The target is a DUF1320 domain-containing protein from Spirochaetota. Its site combines helical surface with neighbouring loops and the end of the chain, offering aromatic, aliphatic and charged side chains to a 75-residue minibinder. All structures and binding effects described here are computed, and none is measured.

Target sequence: MLYCSKEDIFTQMDKVKVKAQLQDSGEQGNEWEIKLEKLISNATSEIDGFIRNRYSVPLSPVPAFIRDICIRIVKYKIVMRKGFVEKAPEQVIVEDYKFAIRQLERVMKGELDIGLQISSTESVTTPKVLVKTKKRIFDDEFWRGF

Starting binder: QRARLHPSPSFVRSLRSKIRYAEFLVEILLELIPIVASENYSPEDRADFERRARRKIAERRAEIARLRAELAAAQ

This is the structural model for those sequences.
């Protein structure tokens, strides 16, 4: 489950600029798109790590708030990969990304409610203490984002 | 002695951006350690998180030092 799409990114960033940031010398075909998909997957895993102590992951449907967070994370990673392709203000991109991460921290702390409905067909009527024995809460994909 | 390179302004901005990114990640990891410690996790999960977070912090600090040296050499 991915929290944003390539099309979401292309709505926010010129596709030509995205390709320029992701395509390495000598690469041909769609290798840059595969890299974009990997960045989206990594951002999704980062978000899950922040929120899974309070929400069932993956989120379904994807809330607009979470999609926006995912887009901001991916945009920053694209821009930082080779440095800026244009003279867009570096500070704006950094501040947008910082804002996104700060919101995820607030969700983790319980200070921000994303208003999500339970995505499973079974509803639990009482909050449950996190059960350690199921699987790792912070998996390798989460740590890859740091 | 080698002649000094005169890197483009975009290369210098790229180095500065990478430094700021790594510094922000260190800042976040440092903040997360006490948050995870205060949340309802097992003591084992809390300890594991701190251990992995501090490892990442060390890696990012080494990266920052290398990038700062590159930036200084470019100026």
């Amino acid at each position: 489950m991915l929290y944003c799409s390539k099309e979401d990114i292309f709505t926010q960033m010129d596709k030509v600029k995205v390709k320029a940031q992701l395509q390495d010398s000598g690469e041909q075909g769609n290798e840059w798109e595969i890299k974009l998909e990997k960045l989206i997957s990594n951002a999704t895993s980062e978000i899950d790590g922040f929120i899974r102590n309070r929400y069932s992951v993956p989120l379904s449907p994807v809330p607009a708030f979470i999609r926006d967070i995912c887009i901001r994370i991916v945009k920053y990673k694209i821009v930082m990969r080779k440095g800026f392709v244009e003279k867009a203000p570096e500070q704006v991109i950094v501040e947008d990304y910082k804002f996104a991460i700060r919101q995820l921290e607030r969700v983790m702390k319980g200070e921000l409610d994303i208003g999500l409905q339970i995505s499973s067909t079974e509803s639990v009527t009482t909050p449950k203490v996190l059960v350690k024995t199921k699987k790792r809460i912070f998996d390798d994909e989460f740590w890859r984002g740091f | 002695q080698r002649a000094r390179l005169h890197p483009s302004p975009s290369f210098v901005r790229s180095l500065r951006s990478k430094i700021r990114y790594a510094e922000f990640l260190v800042e976040i990891l440092l903040e997360l350690i006490p948050i995870v410690a205060s949340e309802n996790y097992s003591p084992e999960d809390r300890a594991d998180f701190e251990r992995r977070a501090r490892r990442k912090i060390a890696e990012r600090r080494a990266e920052i030092a290398r990038l700062r040296a590159e930036l200084a050499a470019a100026q």

The starting binder, which serves as the current lead, meets the site with two helices and the loop between them. Mutations always refer to the binder.

The first candidate pairs E31A with L32V. Glu31 forms a salt bridge with target Arg102, close to target Glu105, while Leu32 rests on target Phe50 and Met108. Bearing these substitutions, the binder is predicted to bind far less strongly. No reliable pose emerges, perhaps because a charge pair and hydrophobic reach are lost together.

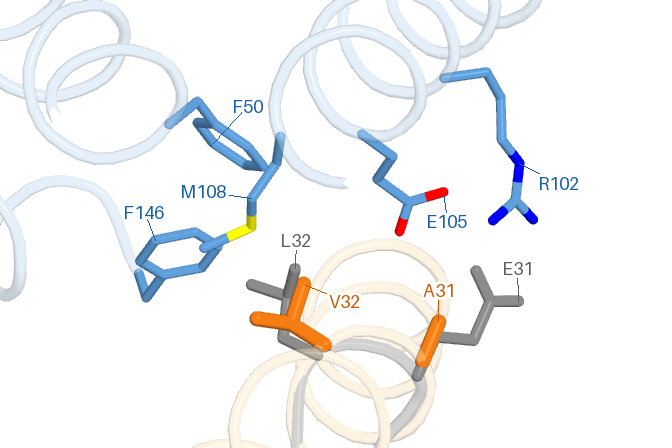
L32V and E31A overlaid on the lead's pose near target Phe50, Arg102 and Met108, with old side chains gray, new ones orange and target residues blue. Throughout, dashed lines are the polar contacts of just the one model drawn; only those that persist from model to model count as bonds in the text.

L29T and D48E alter a leucine lying against target Phe146 and an aspartate grazing target Arg136. In the model, they hurt binding. The pose shifts, Thr29 only skims target Trp143 and Phe146, and Glu48 finds no lasting partner. Threonine may be too small and polar for this aromatic patch.

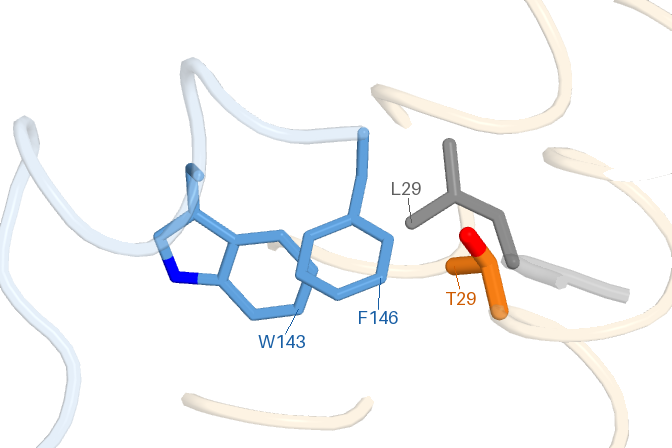
L29T beside target Trp143 and Phe146.

L32F and A53E change the leucine on target Phe50 and Met108 and the alanine against target Trp143. With both, predicted binding comes out much weaker than for the current lead. The placement is uncertain; either a bulky ring or a charge in a snug spot could be responsible.

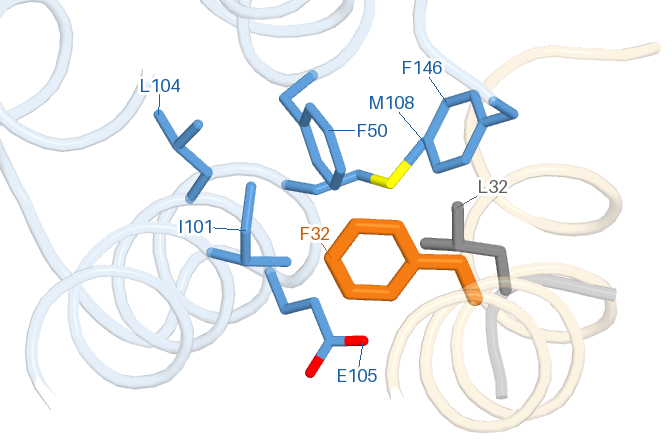
L32F overlaid on the lead's pose near target Phe50, Met108 and Phe146.

S17Y replaces a serine hydrogen-bonded to target Glu90, and N40E an asparagine brushing target Val129 and Leu130. This candidate is expected to bind with essentially unchanged strength. Tyr17 lies on target Val94 and hydrogen-bonds to target Glu95, plausibly an even trade, while Glu40 stays peripheral.

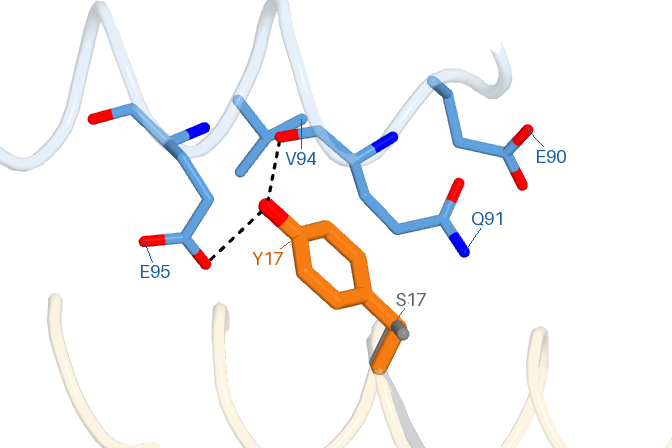
S17Y near target Glu90, Val94 and Glu95, with the old binder overlaid on the new pose.

Y21D and Y41L remove two tyrosines. Tyr21 contacts target Tyr76 and hydrogen-bonds to target Lys77; Tyr41 covers target Asn53, Ile137 and Phe138. The pair lowers computed binding. The binder adopts a different pose, with Asp21 pairing with target Arg72 and Leu41 hardly reaching target Phe138. The new salt bridge apparently cannot replace the aromatic packing.

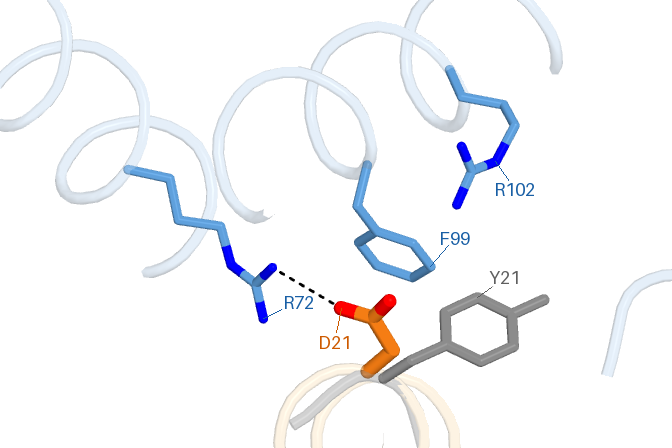
Y21D near target Arg72 and Phe99, with the old binder overlaid on the new pose.

I28V trims a side chain touching target Ile101 and Phe146, and S42A changes a loop residue with no regular partner. Predicted binding comes out about equal to the current lead, which stays in place. Val28 keeps both contacts, suggesting that a slightly smaller hydrophobe suffices, although binder Leu32 leaves target Met108.

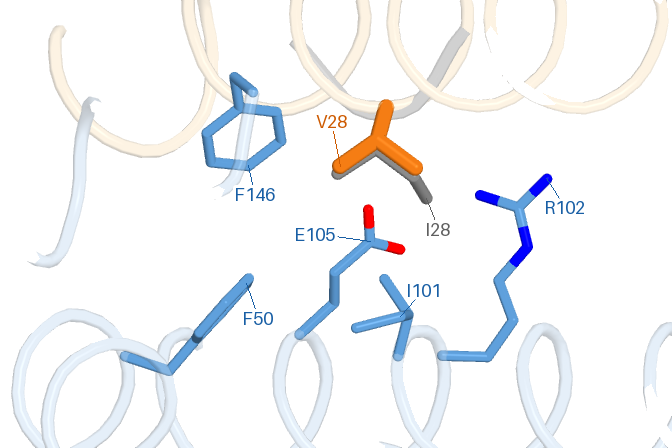
I28V beside target Ile101 and Phe146.

E39Y and D45Y replace a glutamate salt-bridged to target Arg54 and an aspartate just reaching target Ile137. So substituted, the binder is modelled to bind less strongly. Tyr39 engages target Asn53 and Met108, while Tyr45 makes only glancing contacts. The salt bridge goes, and binder Leu32, Tyr41 and Phe49 each lose packing, which probably outweighs the gains.

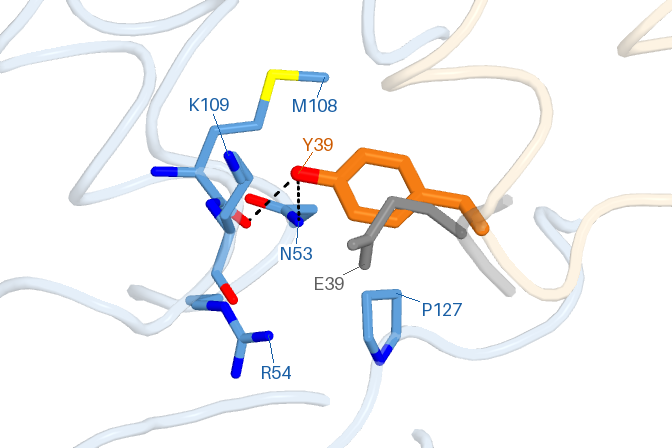
E39Y among target Asn53, Arg54 and Met108.

F24W enlarges the ring lying across target Tyr97, Lys98 and Ile101, while R60V removes a hydrogen bond to the backbone of target Phe146. Together they badly hurt predicted binding. There is no dependable pose, so crowding by tryptophan and loss of the hydrogen bond both remain possible causes.

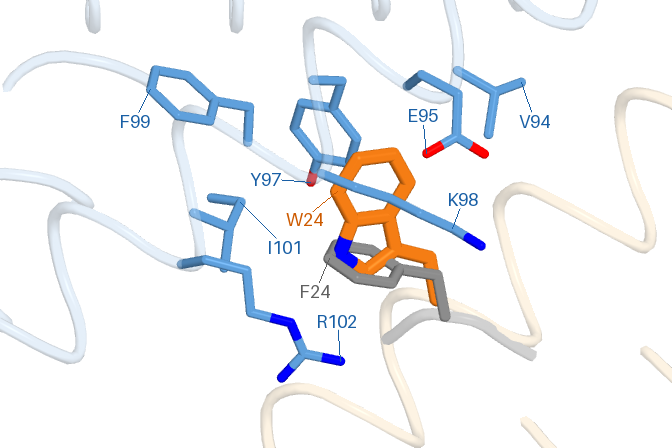
F24W overlaid on the lead's pose near target Tyr97, Lys98 and Ile101.

R52K and A53L alter neighbours that both touch target Trp143, with Arg52 also salt-bridged to target Asp140. With these, computed binding is far weaker than for the current lead. The complex is poorly defined. Lysine keeps the charge but lacks arginine's flat guanidinium group, and leucine may not fit where alanine does.

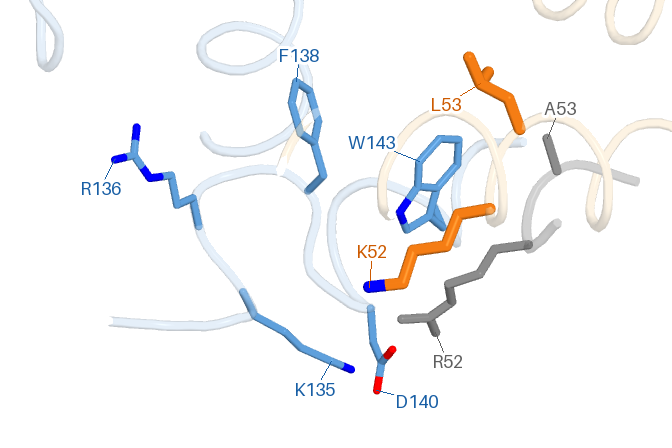
R52K and A53L near target Arg136, Asp140 and Trp143.

I28S and E39S put serines in place of the contact with target Ile101 and Phe146 and the salt bridge to target Arg54. The candidate is predicted to bind much less strongly. No convincing pose is found. Unlike the tolerated valine, serine offers little hydrophobic surface at 28, though the lost charge may matter too.

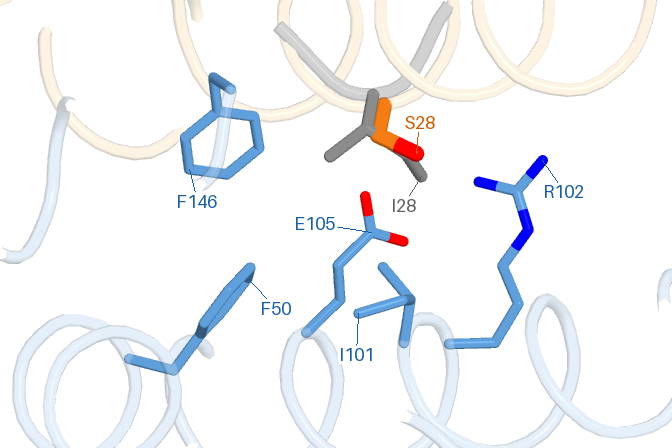
I28S overlaid on the lead's pose near target Ile101 and Phe146.

L29Y and E31F introduce rings where leucine meets target Phe146 and glutamate pairs with target Arg102. In the prediction, they hurt binding severely. The binder has no settled placement, possibly because added bulk compounds the loss of the salt bridge.

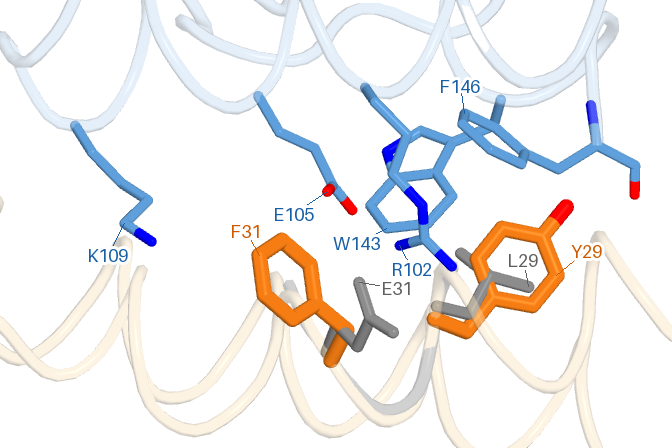
E31F and L29Y overlaid on the lead's pose near target Arg102, Trp143 and Phe146.

N40I and A53I change the light loop contact with target Val129 and Leu130 and the alanine on target Trp143. Modelled binding comes out far below the current lead, without a trustworthy pose. Position 40 accepted glutamate, whereas every larger residue at 53 accompanies a steep drop, so crowding at 53 is the likelier explanation.

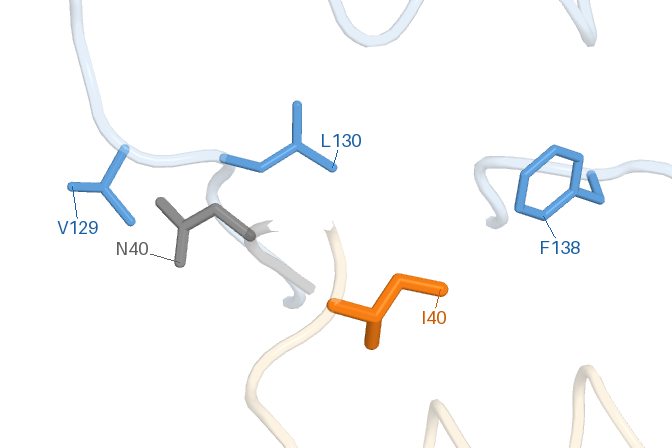
N40I overlaid on the lead's pose near target Val129, Leu130 and Phe138.

E39F and K56H replace the partner of target Arg54 and a lysine lying along target Trp143. Bearing both, the binder is expected to bind far more weakly. Its position is unresolved. Phenylalanine cannot form the salt bridge, and histidine lacks the long aliphatic stem that lysine can lay against a ring.

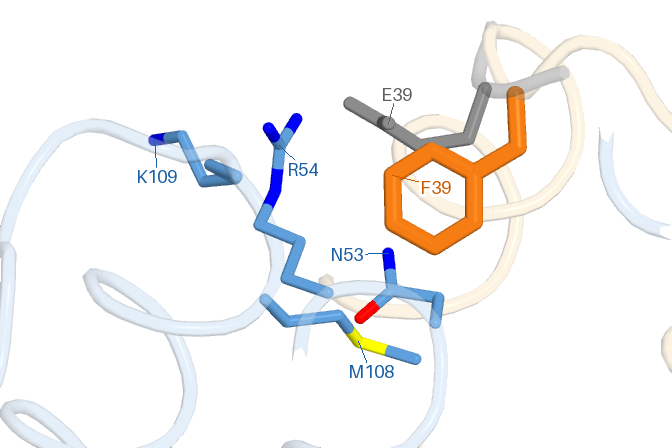
E39F overlaid on the lead's pose near target Asn53, Arg54 and Met108.

L25I reshapes a contact with target Phe146, and Y41R replaces the ring on target Asn53, Ile137 and Phe138. The combination sharply reduces predicted binding. No credible pose results. A charge may suit this largely hydrophobic patch poorly, but isoleucine's branching could also contribute.

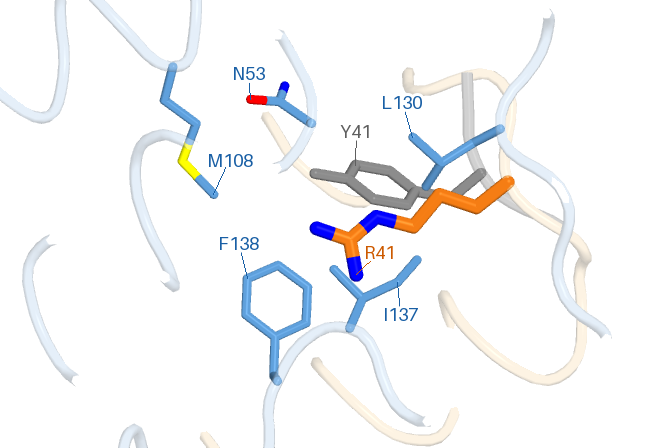
Y41R overlaid on the lead's pose near target Asn53, Ile137 and Phe138.

E31K reverses the charge facing target Arg102, and R60V again removes the bond to the backbone of target Phe146. Computed binding comes out much weaker than for the current lead, with no reliable pose. Every replacement of Glu31 gives up its salt bridge, a plausible shared cost, though R60V also appeared in an earlier steep drop.

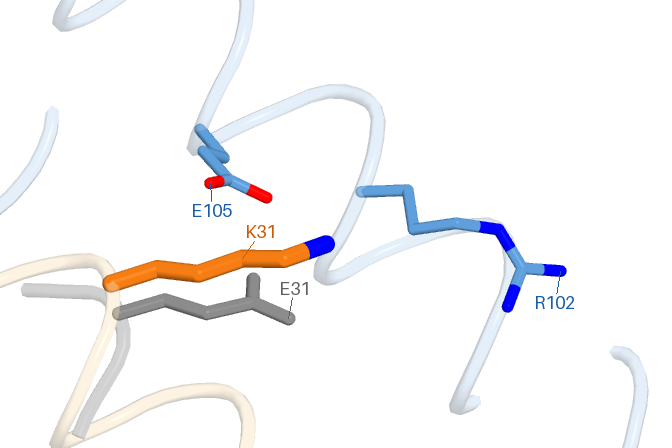
E31K near target Arg102 and Glu105.

L32M and E39D are conservative changes to the leucine on target Phe50 and Met108 and the glutamate paired with target Arg54. This candidate is predicted to bind less strongly. The pose shifts, Met32 turns to target Phe138 and Phe142, and Asp39 holds no stable contact. Side-chain shape and reach seem to matter even when chemical character is preserved.

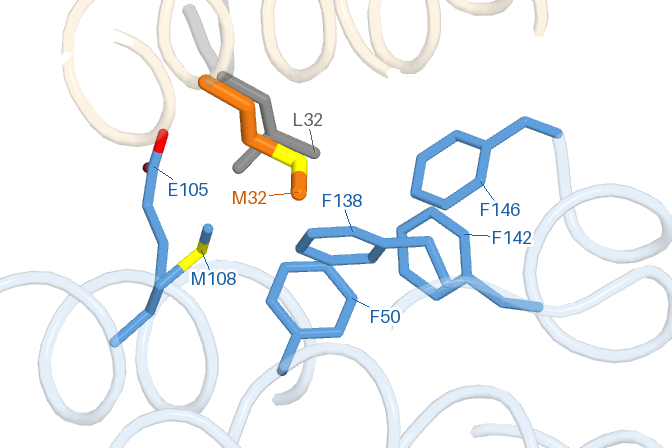
L32M among target Phe50, Met108, Phe138 and Phe142.

S17F and Y21V replace the serine bonded to target Glu90 and the tyrosine contacting target Tyr76 and Lys77. They help predicted binding, and the candidate becomes the current lead. Phe17 settles on target Phe84 and Val94, while Val21 only grazes target Tyr76 and Val94. Binder Leu32 trades target Met108 for Phe146. New hydrophobic burial is a likely reason, but tyrosine at 17 brought no gain, so the missing hydroxyl or the smaller neighbour at 21 may be important.

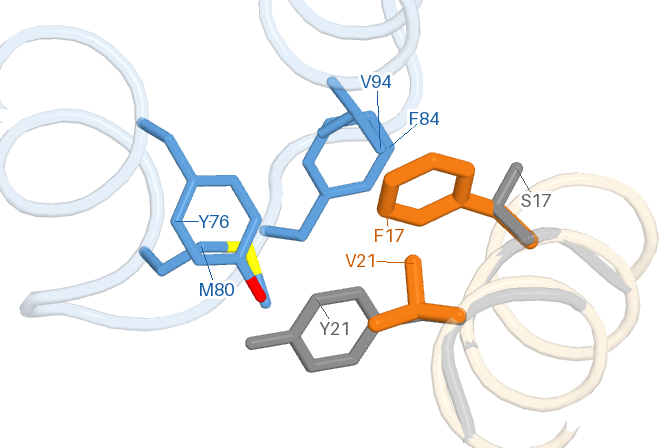
S17F and Y21V near target Tyr76, Phe84 and Val94, with the old binder overlaid on the new pose.

V21L lengthens the valine that skims target Tyr76 and Val94, and L25F enlarges the leucine on target Phe146. With these, predicted binding comes out far stronger than for the current lead, and both are kept. Leu21 packs against target Tyr76, and Phe25 spans target Tyr97 and Phe146. Binder Ser14 gains target Phe84 and binder Glu39 hydrogen-bonds to target Asn53, while binder Leu32 leaves target Phe146. Fuller packing of the aromatic surface probably explains the gain, though neither mutation is tested alone.

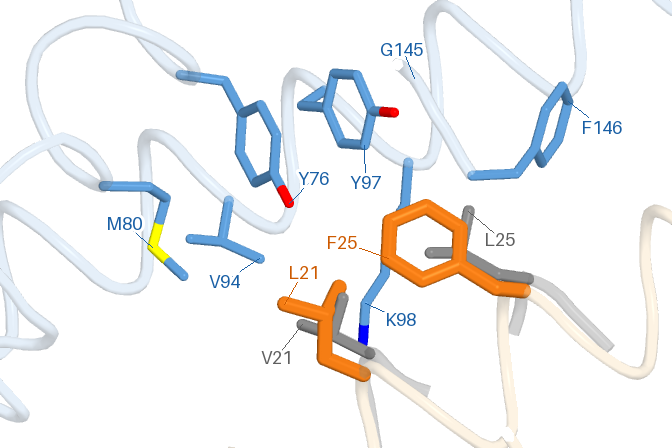
L25F and V21L near target Tyr76, Tyr97 and Phe146.

This candidate is the best overall. It carries S17F, Y21L and L25F, has a confidently modelled interface, and is predicted to bind far better than the start.

Final binder: QRARLHPSPSFVRSLRFKIRLAEFFVEILLELIPIVASENYSPEDRADFERRARRKIAERRAEIARLRAELAAAQ

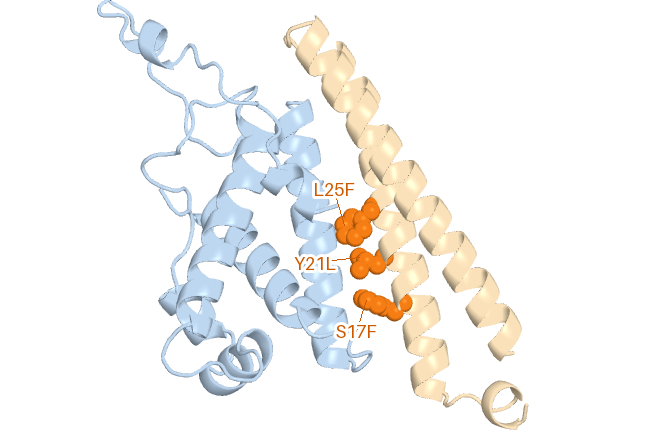
The final complex, with the target pale blue, the binder pale orange and side chains that differ from the start as orange spheres.

The predictions favor a continuous hydrophobic face on the binder's first helix. Phe17 covers target Met80, Phe84 and Val94, Leu21 meets target Tyr76, Phe24 lies on target Lys98 and Ile101, and Phe25 bridges target Tyr97 and Phe146. Aliphatic residues continue the face, with isoleucine or valine at 28, leucines at 29 and 32, and the untested Ile35 and Val36.

Beyond that face, the models favor glutamates at binder positions 31 and 39 for target Arg102 and Arg54, and Tyr41 over target Ile137 and Phe138. On the second helix, they keep Phe49, Arg52, a small Ala53 and Lys56 around target Trp143, with Arg60 reaching the backbone of target Phe146.

They disfavor shortening or replacing those glutamates, enlarging position 53, reshaping Leu32, and putting small polar or charged residues on the hydrophobic face. Because every candidate changes two positions, these preferences are inferences from paired mutations.